The target was an ASCH domain-containing protein from Streptomyces.

Target sequence: MKALTVHQPWADAIAYGGKRTENRSWTPPAAVVGGTILIHAGKTFDAMARFLITDWDALDSWPDARGAVIATAVLTGSHRADGCCSPWGDPRGHHWQLADVQPLAEPVPCRGAQRLWAPTTATIQRIIRTAND

Starting binder sequence: LKLAEKYLKLFKAAKGDAKKQREVLREFQDAIAKEVKGSPMLRRLVAIAKKNMLAMLDKYSKAGDKAGIKKVERAFNMFEKLIEKLRKEEAANQ

In silico complex, binder last:
């Protein structure tokens, strides 16, 4: 099971804000498409988000967990950006499509890594327990 | 730059006049856009921010949401500081 590290508040936008398009300069491996991925909130906050997200009240309400897995999602596919997937899709690069987003009952702390990465077996077991409540 | 200080004073002085407050915010964003006209990346960011800040002001004004108007007031200084930081970083990397 692979994880994707996302800067805040964009990770919370996926978990709680209805963001279903993630922007990357690369396409996902075919083996990961159609499977579950873990949404990992990184340690970094994108300060520009205040000015790119229209619903400031929603933004201000989100938990802002850092260095933790906060949700699961199904990666349904990707496509090249073509002025599509507003408001979350960038005009360039690749749009990764997410479905069945399930926020965890509580964040599961762990270190992130670049690109798609594999959490430890112990971390995956904690995530499964948290998802089952 | 002290663009945010100038326009925030005008914005506060226009309290209760949504049309005037909207015009002040538009003028602030246009003034910032002039300061970054040599940077395609920063011009794009300012254009997006202008659209979004005006939309949020319109929402809060229509709802009579005083707390929301305060968020718009704080955004003047926040946005200017962020743009100054990004402009300096871009200049340092050329």
């Amino acid at each position: 099971m692979k994880a994707l590290t996302v800067h805040q508040p964009w990770a919370d936008a996926i978990a709680y804000g209805g963001k279903r398009t993630e922007n990357r300069s690369w396409t996902p491996p075919a083996a990961v498409v159609g499977g579950t991925i873990l949404i990992h909130a990184g340690k970094t906050f994108d300060a520009m988000a205040r000015f790119l997200i229209t619903d400031w009240d929603a933004l201000d309400s989100w938990p802002d967990a850092r260095g933790a897995v906060i949700a699961t999602a199904v990666l349904t596919g990707s496509h090249r950006a073509d002025g599509c997937c507003s408001p979350w899709g960038d005009p360039r690069g690749h749009h990764w499509q997410l479905a069945d987003v399930q926020p965890l009952a509580e964040p599961v702390p762990c270190r992130g890594a670049q690109r798609l990465w594999a959490p430890t077996t112990a971390t995956i077991q904690r995530i499964i327990r948290t998802a089952n409540d | 730059l002290k663009l945010a200080e100038k326009y925030l004073k005008l914005f506060k002085a226009a309290k209760g006049d949504a049309k005037k407050q909207r015009e002040v915010l538009r003028e602030f964003q246009d003034a910032i856009a002039k300061e970054v006209k040599g940077s395609p990346m920063l011009r794009r960011l300012v254009a997006i921010a202008k659209k979004n800040m005006l939309a949020m002001l319109d929402k809060y004004s229509k709802a009579g949401d005083k707390a929301g108007i305060k968020k718009v007031e704080r955004a003047f200084n926040m946005f200017e500081k962020l743009i100054e930081k990004l402009r300096k970083e871009e200049a340092a990397n050329q």

All structures and outcomes reported here were predicted by a structural model and, though plausible, have not been checked by experiment.

The first candidate carried A75F and was far inferior to the starting design by the score. Ala75, in the binder's fourth helix, had rested against the target's Trp56, and with phenylalanine there the model found no reliable binding arrangement. The small methyl group probably let the helix lie close to the indole, leaving no room for a second ring. The starting sequence remained the working design.

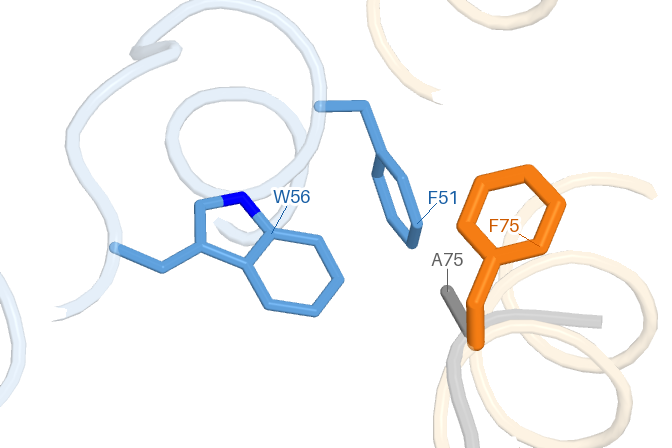
Close-up of A75F near the target's Phe51 and Trp56, with the old side chain in gray, the new one in orange and target residues in blue. These views use one predicted model apiece and draw its polar contacts as dashes; only those that persist from model to model count as bonds in the text.

K71R, in the same helix, gave an inferior score and was dropped. The binder's Lys71 had lain against the target's Trp56 and formed salt bridges with its Asp57 and Asp60. Arginine kept all of these, and the binder's Met78 gained a contact with the target's Arg50. The contacts therefore did not explain the decline, although the broad guanidinium group may have fitted less neatly than lysine's compact amine.

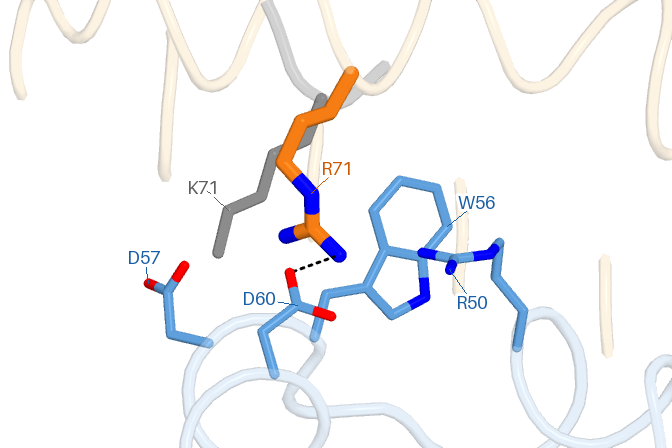
Close-up of K71R with the target's Arg50, Trp56, Asp57 and Asp60.

With I48T, in the binder's third helix, the candidate was superior by the score and became the working design. Threonine touched the target's Leu52 just as isoleucine had, while the binder's Leu86 newly reached the target's Met48. The smaller side chain, still branched at its beta carbon, may have allowed the binder to settle a little differently against this hydrophobic patch.

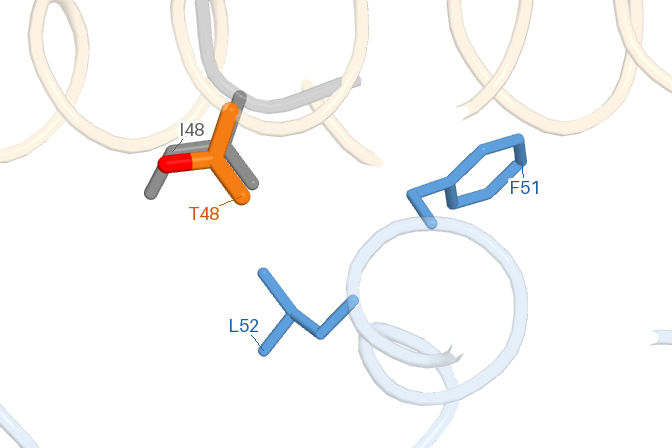
Close-up of I48T beside the target's Phe51 and Leu52.

The mutation Y60V scored as far inferior to the working design. Tyr60, in the binder's third helix, had made a hydrogen bond to the target's Asp57, and the valine candidate could not be placed on the target with confidence. Valine is much shorter and has no hydroxyl, so it presumably offered the carboxylate nothing. Tyrosine was kept.

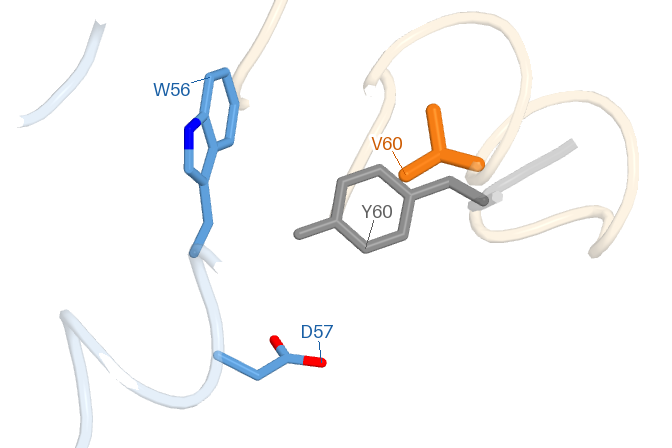
Close-up of Y60V with the target's Trp56 and Asp57.

Next came M56Y, which was far inferior by the score and was discarded. Met56, in the binder's third helix, had packed against the target's Thr54 and Trp56. Tyrosine retained both, touched the target's Asp55, and hydrogen-bonded to the backbone of Ile53 and Asp55 in that loop. Elsewhere, the binder's Met78 gained a contact with the target's Phe51, but the binder's Met53 lost its contact with the target's Trp56. The bulky ring may have disturbed the packing around the tryptophan, at a cost the new hydrogen bonds did not repay.

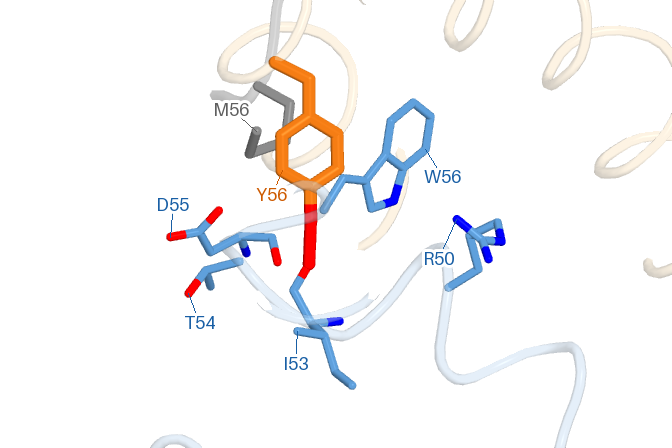
Close-up of M56Y with the target's Arg50, Ile53, Thr54, Asp55 and Trp56.

For Y60L, the score was far inferior, and the working design stayed as it was. The hydrogen bond from the binder's Tyr60 to the target's Asp57 gave way to a complex with no dependable pose. Leucine reaches farther than valine but fared similarly, suggesting that this site needed tyrosine's hydroxyl, its ring or both.

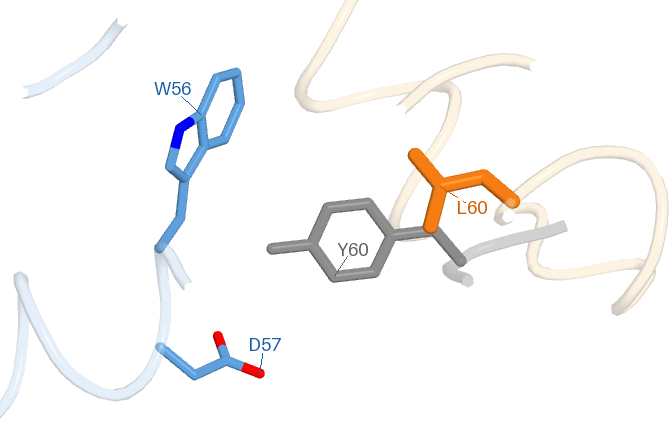
Close-up of Y60L with the target's Trp56 and Asp57.

L45F produced a superior candidate by the score and was carried forward alongside I48T. Leu45, in the binder's third helix, had touched the target's Met48 and Leu52. Phenylalanine kept these and added the target's Phe51. Its broad, flat face probably covered the three hydrophobic side chains more completely than leucine could.

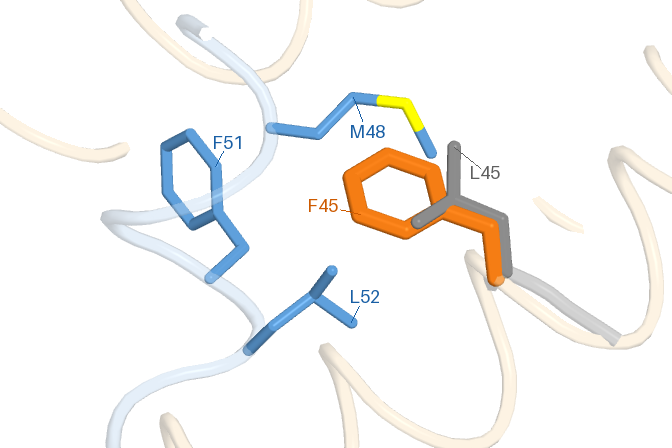
Close-up of L45F against the target's Met48, Phe51 and Leu52.

The candidate with N52E ranked as far inferior and was set aside. Asn52, in the binder's third helix, had hydrogen-bonded to the backbone of the target's Phe51 and Leu52 and leaned on its Thr54. With glutamate, no trustworthy complex emerged. Backbone carbonyls near the end of a helix often lack partners, and an amide can donate hydrogen bonds to them. A longer, negatively charged side chain cannot, which was the likely difficulty.

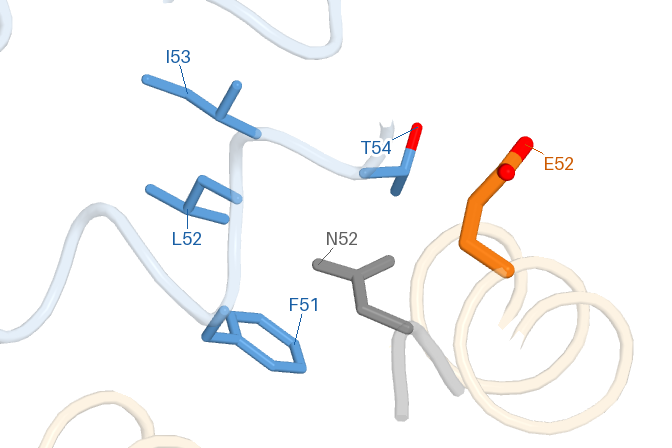
Close-up of N52E with the target's Phe51, Leu52, Ile53 and Thr54.

N52M was far inferior by the score as well, so asparagine stayed. The model again had no confident placement for the binder once the amide bonded to the target's Phe51 and Leu52 backbone was gone. Methionine is uncharged, so glutamate's charge could not be the whole story. Both replacements were longer than asparagine, and neither side chain could donate a hydrogen bond.

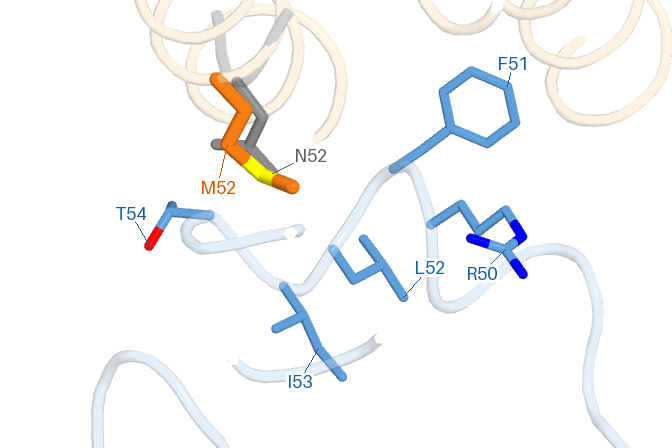
Close-up of N52M with the target's Arg50, Phe51, Leu52, Ile53 and Thr54.

By the score, K71N was inferior to the working design and was not adopted. Asparagine still touched the target's Trp56, but the salt bridges from the binder's Lys71 to the target's Asp57 and Asp60 disappeared. A short, neutral side chain seemed a poor match for two carboxylates. Since arginine had also fallen short, lysine's shape probably mattered along with its charge.

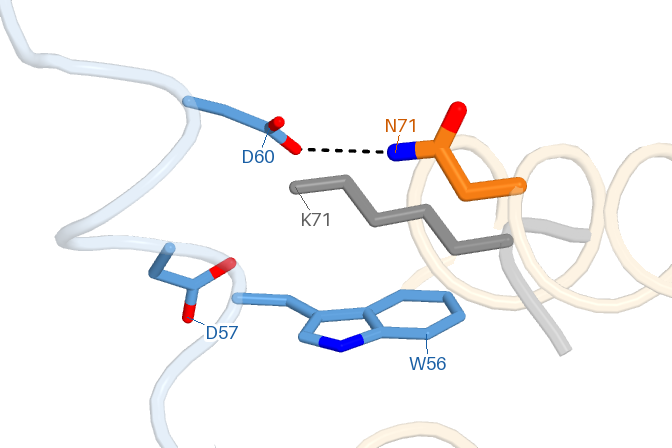
Close-up of K71N with the target's Trp56, Asp57 and Asp60.

One candidate combined I32M, M56Q and M78E. It was superior by the score, and all three mutations entered the working design. Position 32, in the binder's second helix, had no consistent contact with the target before or after. The binder's Gln56 preserved methionine's packing on the target's Thr54 and Trp56 and added hydrogen bonds to the backbone of both. In the fourth helix, the binder's Met78 had packed against the target's Arg50, whereas Glu78 only grazed Arg50 and Phe51. Glutamine's slim shape and polar tip offered a plausible explanation, but the gain could not be assigned to any one mutation.

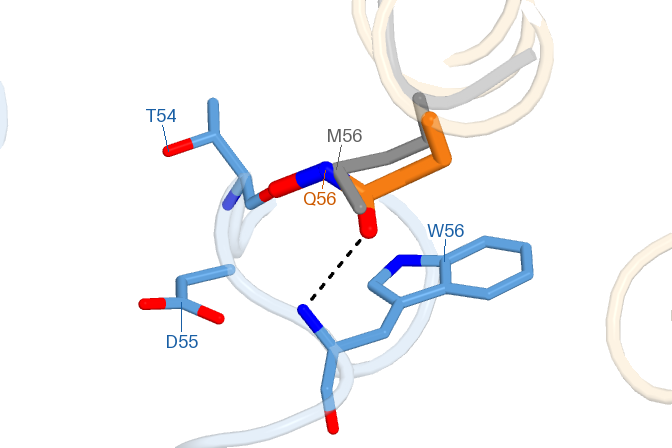
Close-up of M56Q with the target's Thr54, Asp55 and Trp56.

The score placed L82W as far inferior, and the mutation was rejected. Leu82, in the binder's fourth helix, had nestled against the target's Ala47, Met48 and Phe51. Tryptophan held the first two but lost Phe51, and the binder's Ala49 lost that same partner. The large indole probably propped the binder away from the phenyl ring.

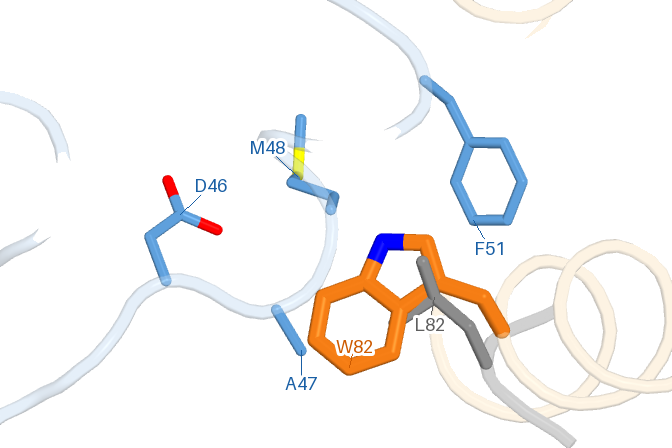
Close-up of L82W with the target's Asp46, Ala47, Met48 and Phe51.

Substituting methionine, L82M, yielded an inferior score, so leucine was retained. Methionine touched the same target residues, Ala47, Met48 and Phe51, leaving no lost contact to account for the result. Leucine's compact, branched shape may simply have filled the site better than either a flexible chain or a large ring.

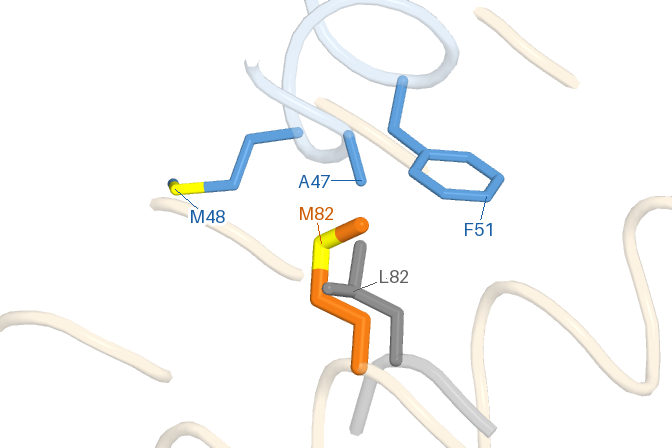
Close-up of L82M with the target's Ala47, Met48 and Phe51.

Q56F, K71N and E78Y were introduced together, and the candidate was far inferior by the score. None was kept. In the working design, the binder's Gln56 had bonded to the backbone of the target's Thr54 and Trp56, its Lys71 had paired with the target's Asp57 and Asp60, and its Glu78 had made only glancing contacts. The triple mutant had no credible pose. K71N alone had already been unfavorable, as had a different aromatic residue at binder position 56, but the share of each mutation here remained unknown.

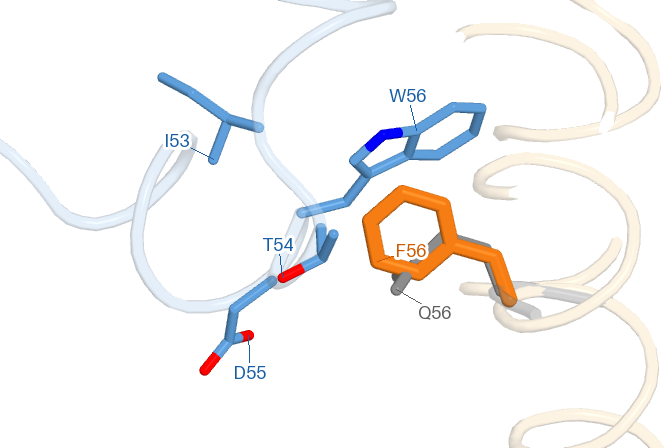
Close-up of Q56F, with the candidate laid onto the earlier design's pose, showing the target's Ile53, Thr54, Asp55 and Trp56.

K71W came out far inferior by the score and was left behind. Tryptophan maintained contact with the target's Trp56 but gave up lysine's salt bridges to Asp57 and Asp60. The binder's Gln56 also lost its hydrogen bond to the target's Trp56 backbone, and the binder's Tyr60 no longer packed against the target's Asp57. A potentially repulsive approach between the binder's Asp65 and that aspartate vanished too, evidently without compensating. Added bulk on top of the missing charge probably unsettled the whole region.

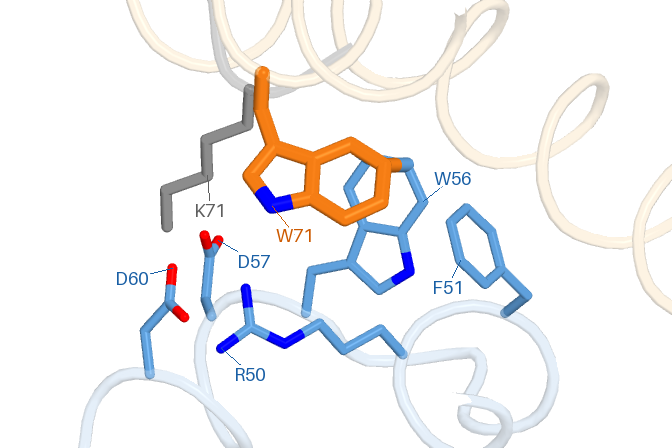
Close-up of K71W with the target's Arg50, Phe51, Trp56, Asp57 and Asp60.

E78N left the score essentially unchanged, and the working design kept glutamate. The binder's Glu78 had brushed the target's Arg50 and Phe51, while asparagine brushed only Phe51. Removing the negative charge made little difference, which argued against an important attraction to the arginine.

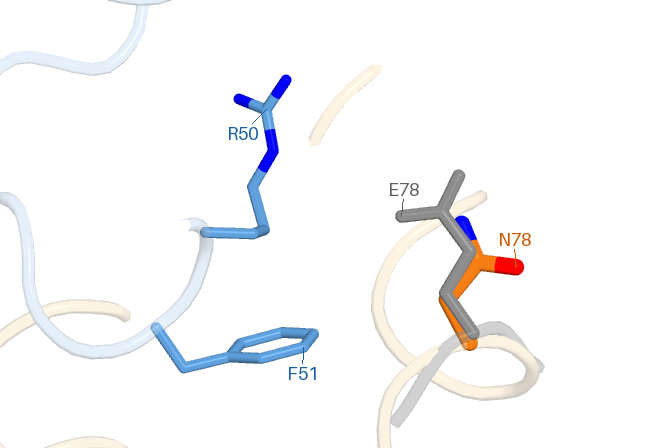
Close-up of E78N near the target's Arg50 and Phe51.

The Q56K candidate was inferior by the score and was not taken forward. Lysine still packed against the target's Thr54 and Trp56, but glutamine's hydrogen bonds to their backbone were replaced by bonding to the backbone of the target's Ile53. The binder's Lys59 lost its salt bridges to the target's Asp55 and Asp57, and the binder's Ala49 lost contact with the target's Phe51. Lysine can only donate hydrogen bonds, whereas glutamine can also accept them, and a second positive charge near Lys59 may have displaced that side chain.

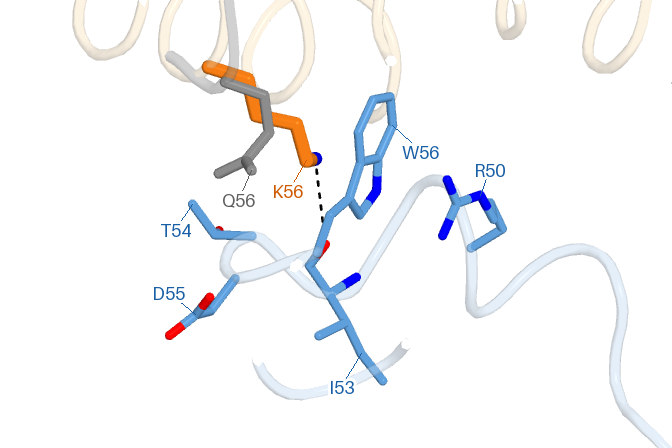
Close-up of Q56K with the target's Arg50, Ile53, Thr54, Asp55 and Trp56.

The best design overall carried I32M, L45F, I48T, M56Q and M78E. It was far superior to the starting design by the score, and its interface was predicted with confidence.

Final binder sequence: LKLAEKYLKLFKAAKGDAKKQREVLREFQDAMAKEVKGSPMLRRFVATAKKNMLAQLDKYSKAGDKAGIKKVERAFNEFEKLIEKLRKEEAANQ

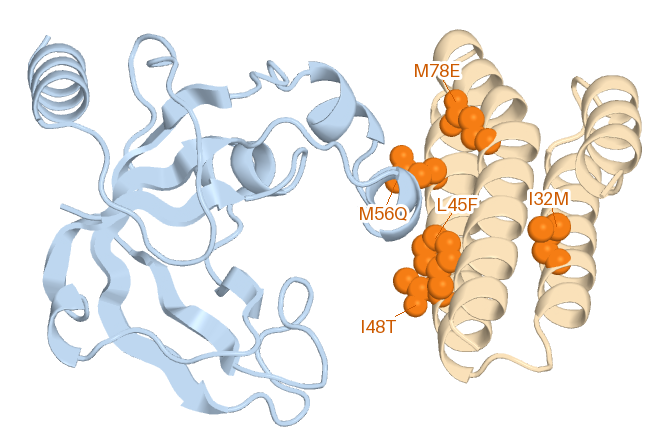
The whole final complex, with the target in pale blue, the binder in pale orange and the side chains that differ from the start as orange spheres.

Overall, the predictions favored a binder whose third and fourth helices covered the target's hydrophobic Ala47, Met48, Phe51, Leu52 and Trp56 with carefully sized side chains. On the binder, that meant an aromatic ring at 45, threonine over isoleucine at 48, leucine at 82 and the small alanine at 75. The binder's Ala49, Met53, Phe79 and Leu86 completed this surface, though they were never varied.

Along the target's backbone from Phe51 to Trp56, the model preferred neutral amides: asparagine at binder position 52 and, with the caveat that it arrived with other mutations, glutamine at 56. The target's acidic Asp55, Asp57 and Asp60 were met by the binder's Lys59, Tyr60 and Lys71. Lysine outperformed every replacement tried at 71, including arginine, while the peripheral binder position 78 accepted glutamate or asparagine about equally.

The predictions disfavored large rings at binder positions 56, 71, 75 and 82, lysine at 56, methionine at 82, and the loss of the hydrogen-bonding side chains at 52 and 60. Additional contacts were no guarantee of improvement, and candidates that loosened the modelled packing on the target's Phe51 or Trp56 fared worse.